Swaps in a minibinder against a bacterial CBS domain-containing protein

The target, a CBS domain-containing protein from bacteria: MLVEKVMRTNVTTIKPYATLKEALQLMKERQLKALVVDKNSPSDAYGIITNTQILRAILAEEGDIELINVYDVYKKPAFSVSAKIDVKFAAKTMIEHNIKRVVVTDNNELKGILSLTDLTHYLMGLVE

The starting minibinder: GEEIIELVFMMFEALIKNSKDEDAKSRLQEIYDAITGMSPEEAQQSAPQILPQLKEFLEAQPD

Modelled complex:
Amino acid sequence: MLVEKVMRTNVTTIKPYATLKEALQLMKERQLKALVVDKNSPSDAYGIITNTQILRAILAEEGDIELINVYDVYKKPAFSVSAKIDVKFAAKTMIEHNIKRVVVTDNNELKGILSLTDLTHYLMGLVE
Amino acid sequence: GEEIIELVFMMFEALIKNSKDEDAKSRLQEIYDAITGMSPEEAQQSAPQILPQLKEFLEAQPD
């Protein structure tokens, strides 16, 4: 089964210039724990920002979430996979590197997001 | 069915190999040994009980 069958295609993105408050508000609104961070240019890489990364940044810097930007905190480059690979290879890589979420791209263009939680839910739905 | 079970086997193997928690590793190994000892049909019938446990271990991974 290919990554494209399991991946979420309605990906929520955020600008790197957004504040952490905007990121947290968007995560809350969409019930998400992570957002894909837009590229700065066509040759650039996507990033990813999680609620855990935001929490660490706040605790470490005693910072105001209205004054810290997504680009100060995010992981870039985001770990990425092709939509056309077998999902088991993506899942194995994610487990081996302690990565819960990867960006799905084709020719460096965003196609979706794959999470271990979404994969598990997909599998549970197939066996019920 | 068989594709799902192969994926589940691989995920348990990867978790066992990469776990640093000896209690978790032991629990993972017990589940893995049980499911690899099943026929494909038995493993498929057990998937509803196995998958929630796999989810728990995957969620224990850090972000």

All structures and outcomes here are computed from models of the interface, not measured.

Is predicted binding increased, decreased or unchanged by the binder swap p.Glu3Lys? Decreased, so the starting design remains the reference, the best design so far. Glu3, in the binder's first helix, hydrogen-bonds to the backbone of target Met1, while lysine finds no steady partner. Losing that bond seems to outweigh removing a negative charge near target Asp86.

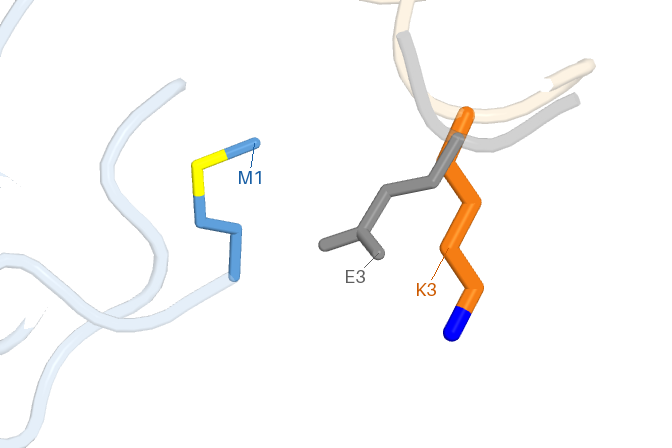
The swap p.Glu3Lys beside target Met1, with the old side chain gray, the new one orange and the target blue. The close-ups each come from a single predicted structure, whose polar contacts are dashed; the description keeps to bonds found in a majority of the models.

Would I regret ordering p.Lys55Arg with p.Leu58Met? Probably, as predicted binding gets worse. In the binder's third helix, Lys55 rests against target Thr120, and Leu58 against target Ile95 and Leu116. Although both swaps preserve chemical character, the variant cannot be placed reliably on the target, and neither can be blamed alone. The reference stays.

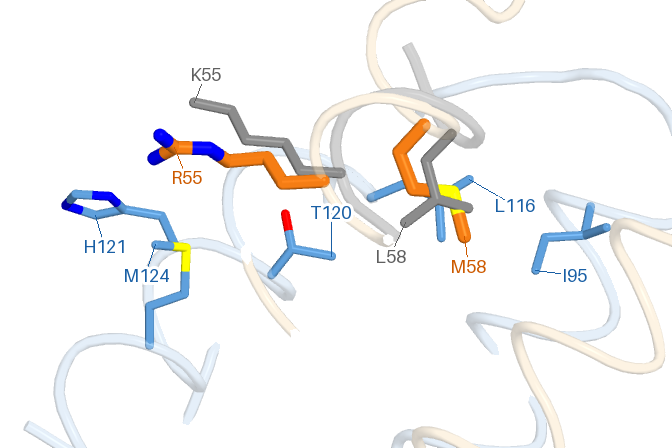
The swaps p.Lys55Arg and p.Leu58Met with target Ile95, Leu116 and Thr120.

How does p.Met11Val affect affinity for the target? Predicted affinity falls sharply, and methionine stays. Met11 reaches from the binder's first helix to target Ile95 and Leu119. The variant has no dependable pose, but valine is shorter and less suited to a helix, so it plausibly fails to fill this hydrophobic site.

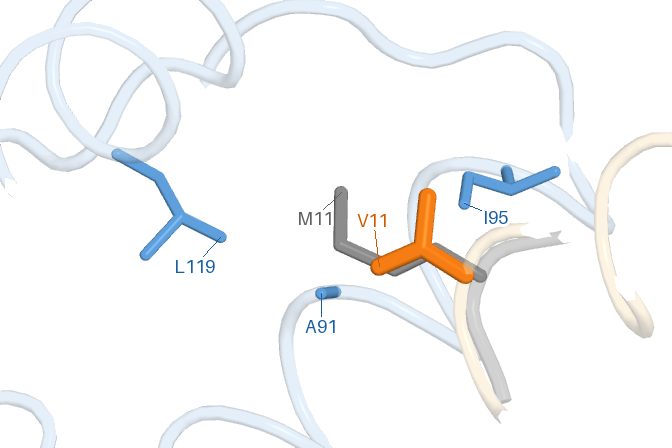
The p.Met11Val variant laid onto the reference pose, with target Ala91, Ile95 and Leu119.

Where does the combination of p.Pro48Lys, p.Leu51Val and p.Glu59Gln belong: stronger binder, weaker binder or no change? Weaker binder, by prediction, so it is dropped. All three lie in the binder's third helix. Lys48 only grazes target Val127, where proline packs, and Gln59 lacks glutamate's backbone hydrogen bond to target Lys100. Val51 keeps leucine's partners, target Leu123, Met124 and Val127, with less bulk. Any of these changes could outweigh binder Met11's new contact with target Ala91.

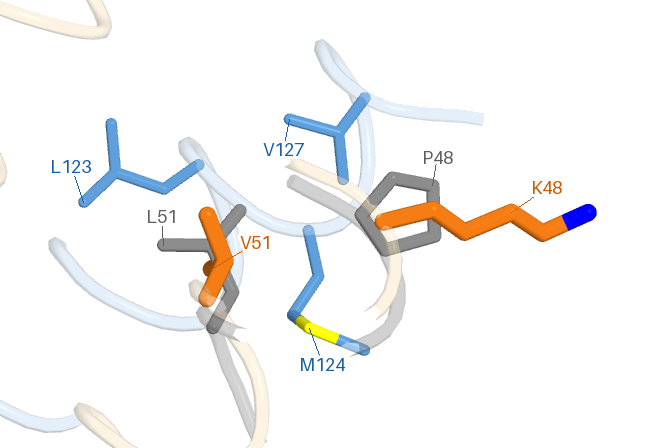
The swaps p.Pro48Lys and p.Leu51Val with target Leu123, Met124 and Val127.

Do p.Glu3Gln and p.Gln61Asn increase binding, decrease it or leave it unchanged? They decrease it in the model, and the reference stands. Binder position 3 again loses its hydrogen bond to target Met1. In the binder's terminal loop, Asn61 keeps the backbone hydrogen bond to target Lys100, but Glu59 loses its own, and Leu58 and Asp63 stop packing against target Ile95 and Thr52, respectively. Either swap may contribute.

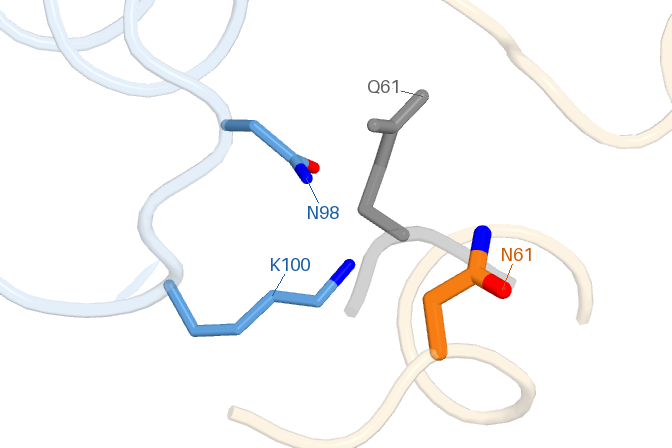
The swap p.Gln61Asn beside target Asn98 and Lys100.

Are p.Ile4Gln, p.Leu15Ile and p.Pro48Thr a set I'd regret ordering? Probably; predicted binding gets much worse, and none is kept. In the reference, binder Ile4 meets target Leu123, Leu126 and Val127, binder Leu15 meets target Ile95, and binder Pro48 meets target Val127. Polar groups may suit this greasy surface poorly, though the variant yields no trustworthy structure to show it.

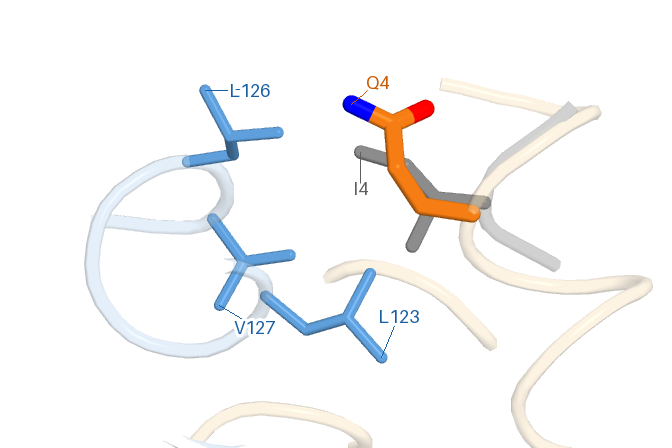
The swap p.Ile4Gln among target Leu123, Leu126 and Val127.

What do p.Leu7Phe, p.Leu15His and p.Gln61Leu together do to affinity? Computed affinity drops steeply, leaving the reference in place. The swaps alter binder Leu7, which lies against target Lys88 and Leu123, along with partners of target Ile95 and Lys100. With the new pose uncertain, this step cannot separate their effects.

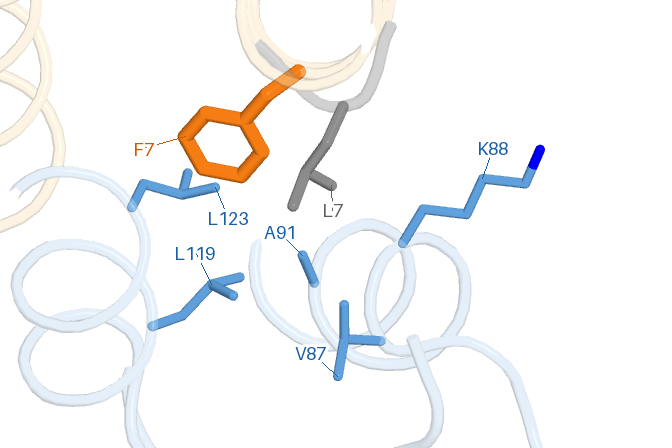
The swap p.Leu7Phe with target Lys88, Ala91 and Leu123.

Do p.Lys55Ile and p.Glu59Ile make a stronger binder, a weaker one or no difference? A much weaker one is predicted, and both are discarded. Binder Lys55 leans on target Thr120, and binder Glu59 has a backbone hydrogen bond to target Lys100. Short, branched hydrophobic groups may be poor substitutes for these flexible charged ones, but no reliable pose confirms this.

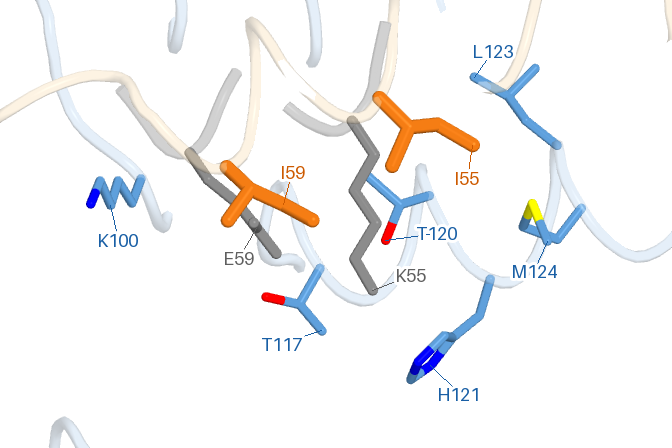
The swaps p.Lys55Ile and p.Glu59Ile near target Lys100, Thr120 and His121.

Is binding increased, decreased or unchanged by p.Leu7Phe alone? Decreased, the prediction says, so leucine stays. The variant's placement is uncertain, but a rigid ring may fit less well than leucine against target Lys88 and Leu123. The loss is milder than with p.Leu15His and p.Gln61Leu added, suggesting that at least one of those does further harm in that combination.

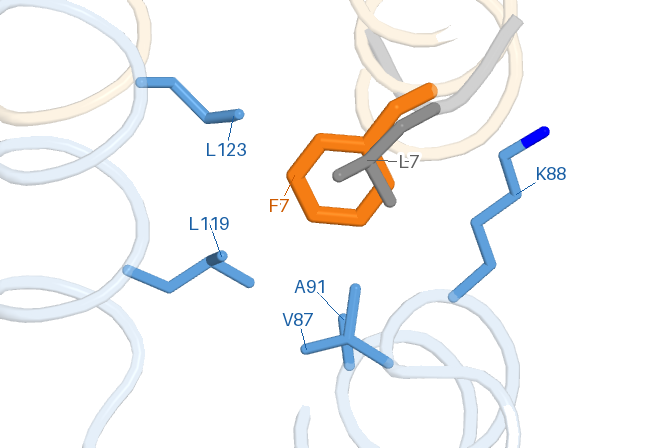
The swap p.Leu7Phe amid target Val87, Lys88, Ala91, Leu119 and Leu123.

Would I regret ordering p.Gln61Ile? No, it greatly improves predicted binding and becomes the reference. In the binder's terminal loop, Ile61 keeps glutamine's backbone hydrogen bond to target Lys100 and adds packing against target Ile95, Asn98, Ile99 and Lys100. This hydrophobic side chain probably anchors the loop, although leucine, tried only with other swaps, leaves open whether similar ones would serve. Elsewhere, binder Met11 gains target Ala91, while binder Ile4 and Asp63 lose packing with target Val127 and Thr52, respectively.

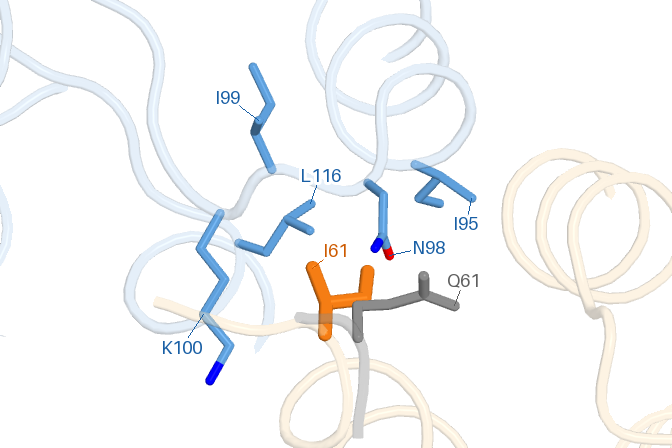
The swap p.Gln61Ile with target Ile95, Asn98, Ile99 and Lys100.

How does affinity respond to p.Asn18Tyr with p.Pro52Arg? Modelled affinity increases, and both enter the reference. Tyr18, in the binder's first helix, lies against target Glu96 as asparagine does. In the third helix, Pro52 just brushes target Met124, and Arg52 has no lasting contact. Binder Glu3 loses packing with target Met1, and binder Asp63 its salt bridge to target Lys100, so the contacts do not explain the gain. A broader ring surface or removal of a helical proline might.

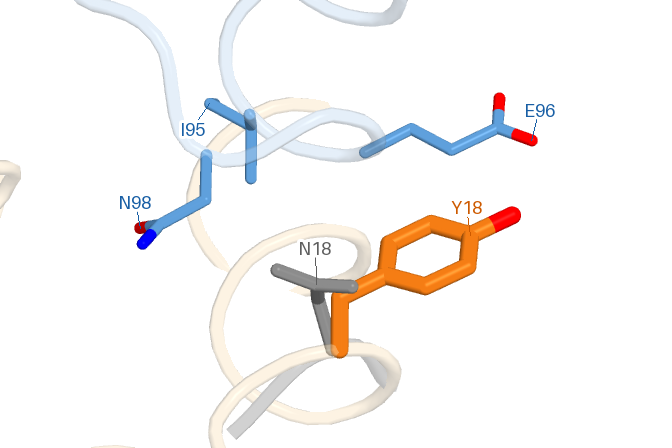
The swap p.Asn18Tyr near target Ile95, Glu96 and Asn98.

Which bin fits p.Pro62Val: stronger binder, weaker binder or no change? Far weaker, as computed, so proline stays. In the binder's loop, Pro62 sits against target Asn98. Valine makes a backbone hydrogen bond there instead, and binder Asp63 gains packing with target Lys100. These contacts hardly account for the loss; perhaps proline's rigidity holds the loop in shape.

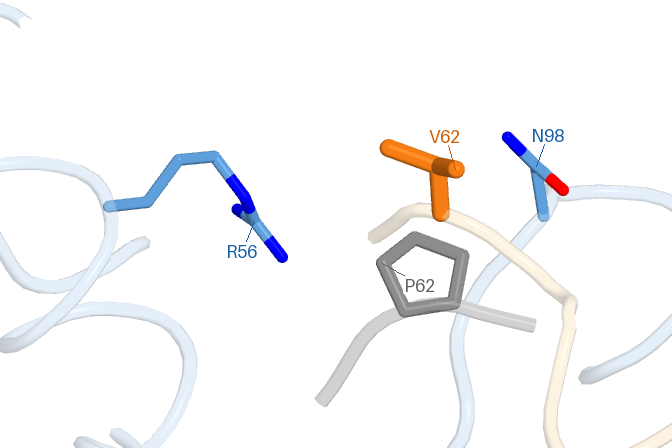
The swap p.Pro62Val with target Arg56 and Asn98.

Do p.Leu7Lys, p.Met11Gln and p.Leu51Val raise binding, lower it or leave it alone? They lower predicted binding greatly, and the reference holds. Binder Leu7 and Met11 together cover target Lys88, Ala91, Ile95, Leu119 and Leu123, while binder Leu51 covers target Leu123, Met124 and Val127. No convincing pose emerges, but burying charged and polar groups on this largely nonpolar face is likely costly.

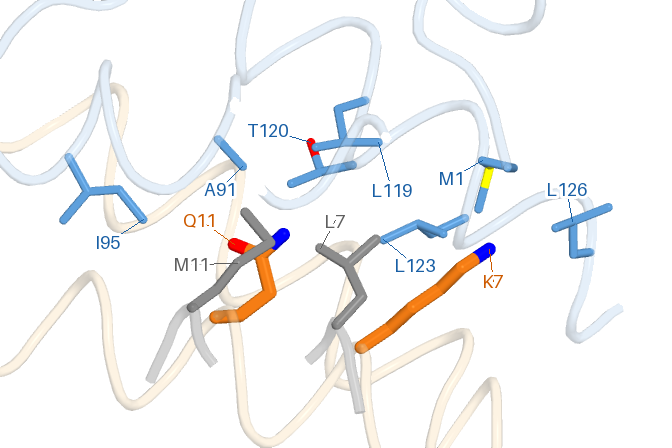
The swaps p.Leu7Lys and p.Met11Gln, with the variant laid onto the reference pose, near target Ala91, Ile95, Leu119 and Leu123.

Is p.Leu15Tyr something I'd regret ordering? Probably; binding is expected to get much worse, so leucine is retained. Both side chains reach target Ile95 from the binder's first helix, but with tyrosine, binder Ile61 loses that same partner and binder Leu51 loses target Val127. The ring may crowd out the loop's anchor. New packing of binder Ile4 on target Val127 and a salt bridge from binder Arg52 to target Glu128 do not compensate.

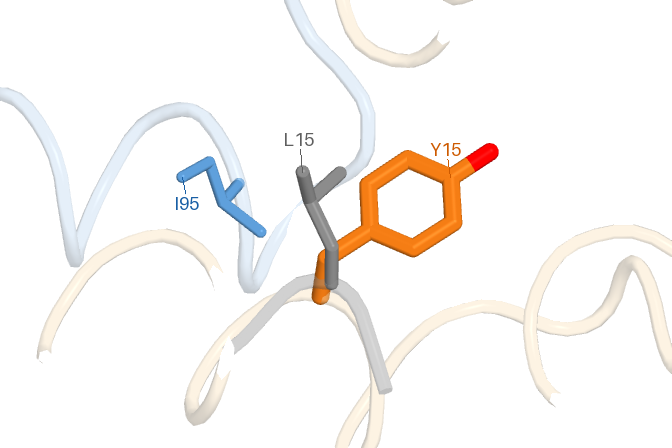
The swap p.Leu15Tyr against target Ile95.

What is the effect of p.Ala47His on affinity? Predicted affinity decreases, and alanine stays. Either residue touches target Val127 from the binder's third helix, so the contacts offer no explanation. Alanine's small size or stronger preference for helices may matter.

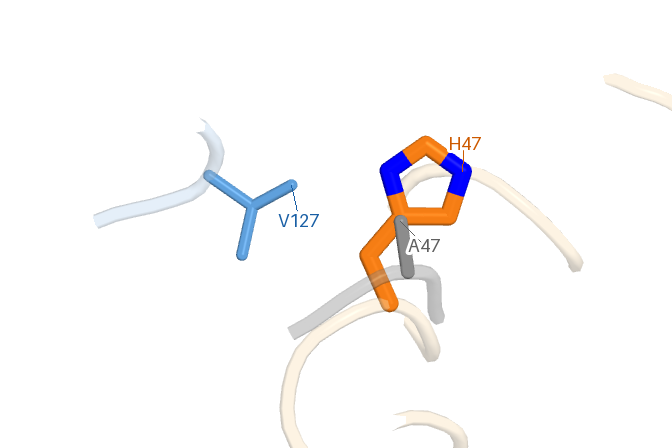
The swap p.Ala47His beside target Val127.

Do p.Glu3Ile and p.Asp63Gln sort as stronger binder, weaker binder or no change? Much weaker in the model, so neither carries forward. Like lysine and glutamine, isoleucine at binder position 3 loses the hydrogen bond to target Met1. The binder's last residue, Asp63, touches target Lys33, has a backbone hydrogen bond to target Thr50 and forms a salt bridge with target Arg101. Glutamine instead meets target Ile99 and has a backbone hydrogen bond to target Arg101. Losing either carboxylate could matter.

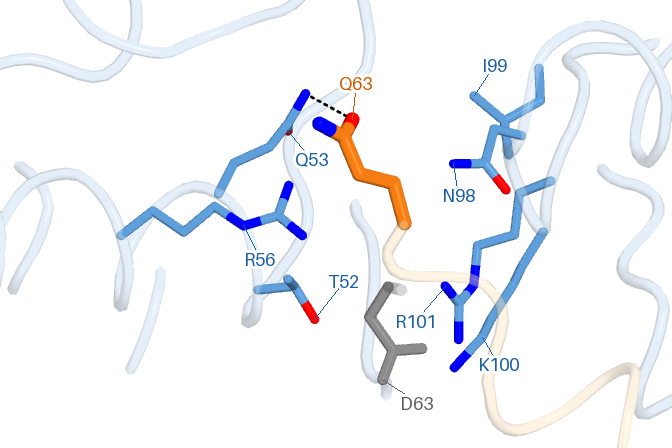
The swap p.Asp63Gln with target Thr52, Ile99, Lys100 and Arg101.

Does p.Pro62Trp leave binding increased, decreased or unchanged? Greatly decreased, by prediction, and the reference stands. Where proline touches target Asn98, tryptophan spreads over target Met94, Ile95, Asn98, Lys100 and Leu116, with a backbone hydrogen bond to Lys100. Binder Ile4, Leu7 and Met11 also gain contacts, yet binder Met11, Leu58 and Glu59 lose their links to target Ala91, Ile95 and Lys100, respectively. As with valine, removing proline may disturb the loop more than new contacts can repay.

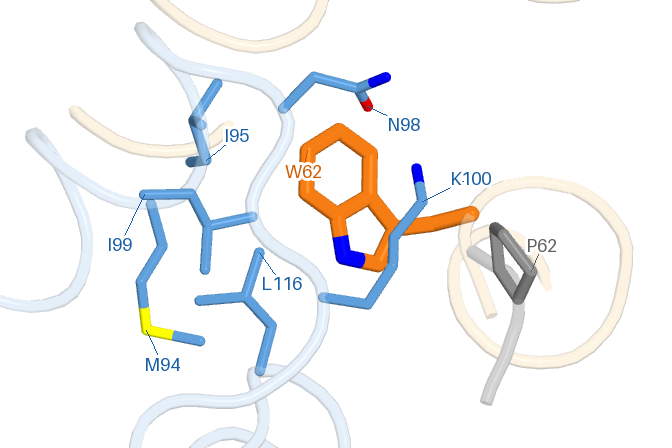
The swap p.Pro62Trp, with the old binder laid onto the new pose, near target Met94, Ile95, Asn98, Lys100 and Leu116.

Would I regret ordering p.Met10Phe, p.Ala14Gln and p.Leu51Ile together? No, they improve predicted binding and join the reference. In the binder's first helix, Phe10 keeps methionine's contacts with target Lys88 and Lys92, and Gln14 adds target Lys92 to alanine's contact with target Ile95. Binder Ile51 retains target Leu123, Met124 and Val127. Binder Ile4 also regains target Val127, and binder Tyr18 reaches target Ile95. Fuller packing may explain the gain, but no single swap can be credited.

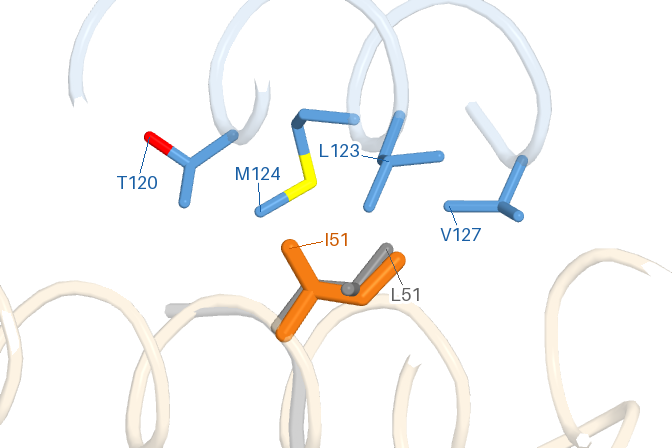
The swap p.Leu51Ile with target Thr120, Leu123, Met124 and Val127.

The best design overall carries p.Met10Phe, p.Ala14Gln, p.Asn18Tyr, p.Leu51Ile, p.Pro52Arg and p.Gln61Ile. It has a confidently modelled interface and is predicted to bind far better than the start. Its sequence is: GEEIIELVFFMFEQLIKYSKDEDAKSRLQEIYDAITGMSPEEAQQSAPQIIRQLKEFLEAIPD

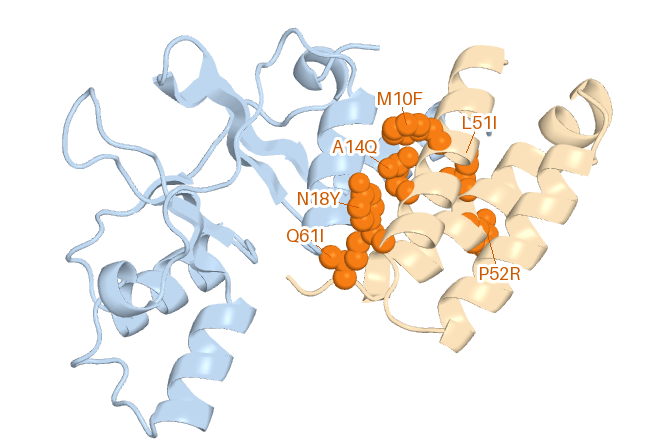
The whole final complex, with the target pale blue, the binder pale orange and side chains that differ from the start as orange spheres.

The predictions favor a binder that covers target Ala91, Ile95, Leu116, Leu119, Leu123, Met124, Leu126 and Val127 with nonaromatic hydrophobic side chains. Binder Ile4, Leu7, Met11, Leu15, Ile51 and Leu58 supply them, with single swaps supporting Leu7, Met11 and Leu15, as well as a small Ala47. The clearest gain is binder Ile61, which packs beside target Ile95 and Ile99 while keeping a backbone hydrogen bond to target Lys100.

Around that core, the models favor proline at binder position 62, glutamate at 3 for the backbone of target Met1 and, less certainly, aspartate at 63 for target Arg101. Binder Phe10, Gln14, Tyr18, Ile51 and Arg52 are supported only in combinations, as is keeping Lys55 and Glu59. The predictions argue against shortening binder Met11, putting aromatic rings at 7 or 15, making the core polar, or replacing Pro62, even when the replacement touches more of the target.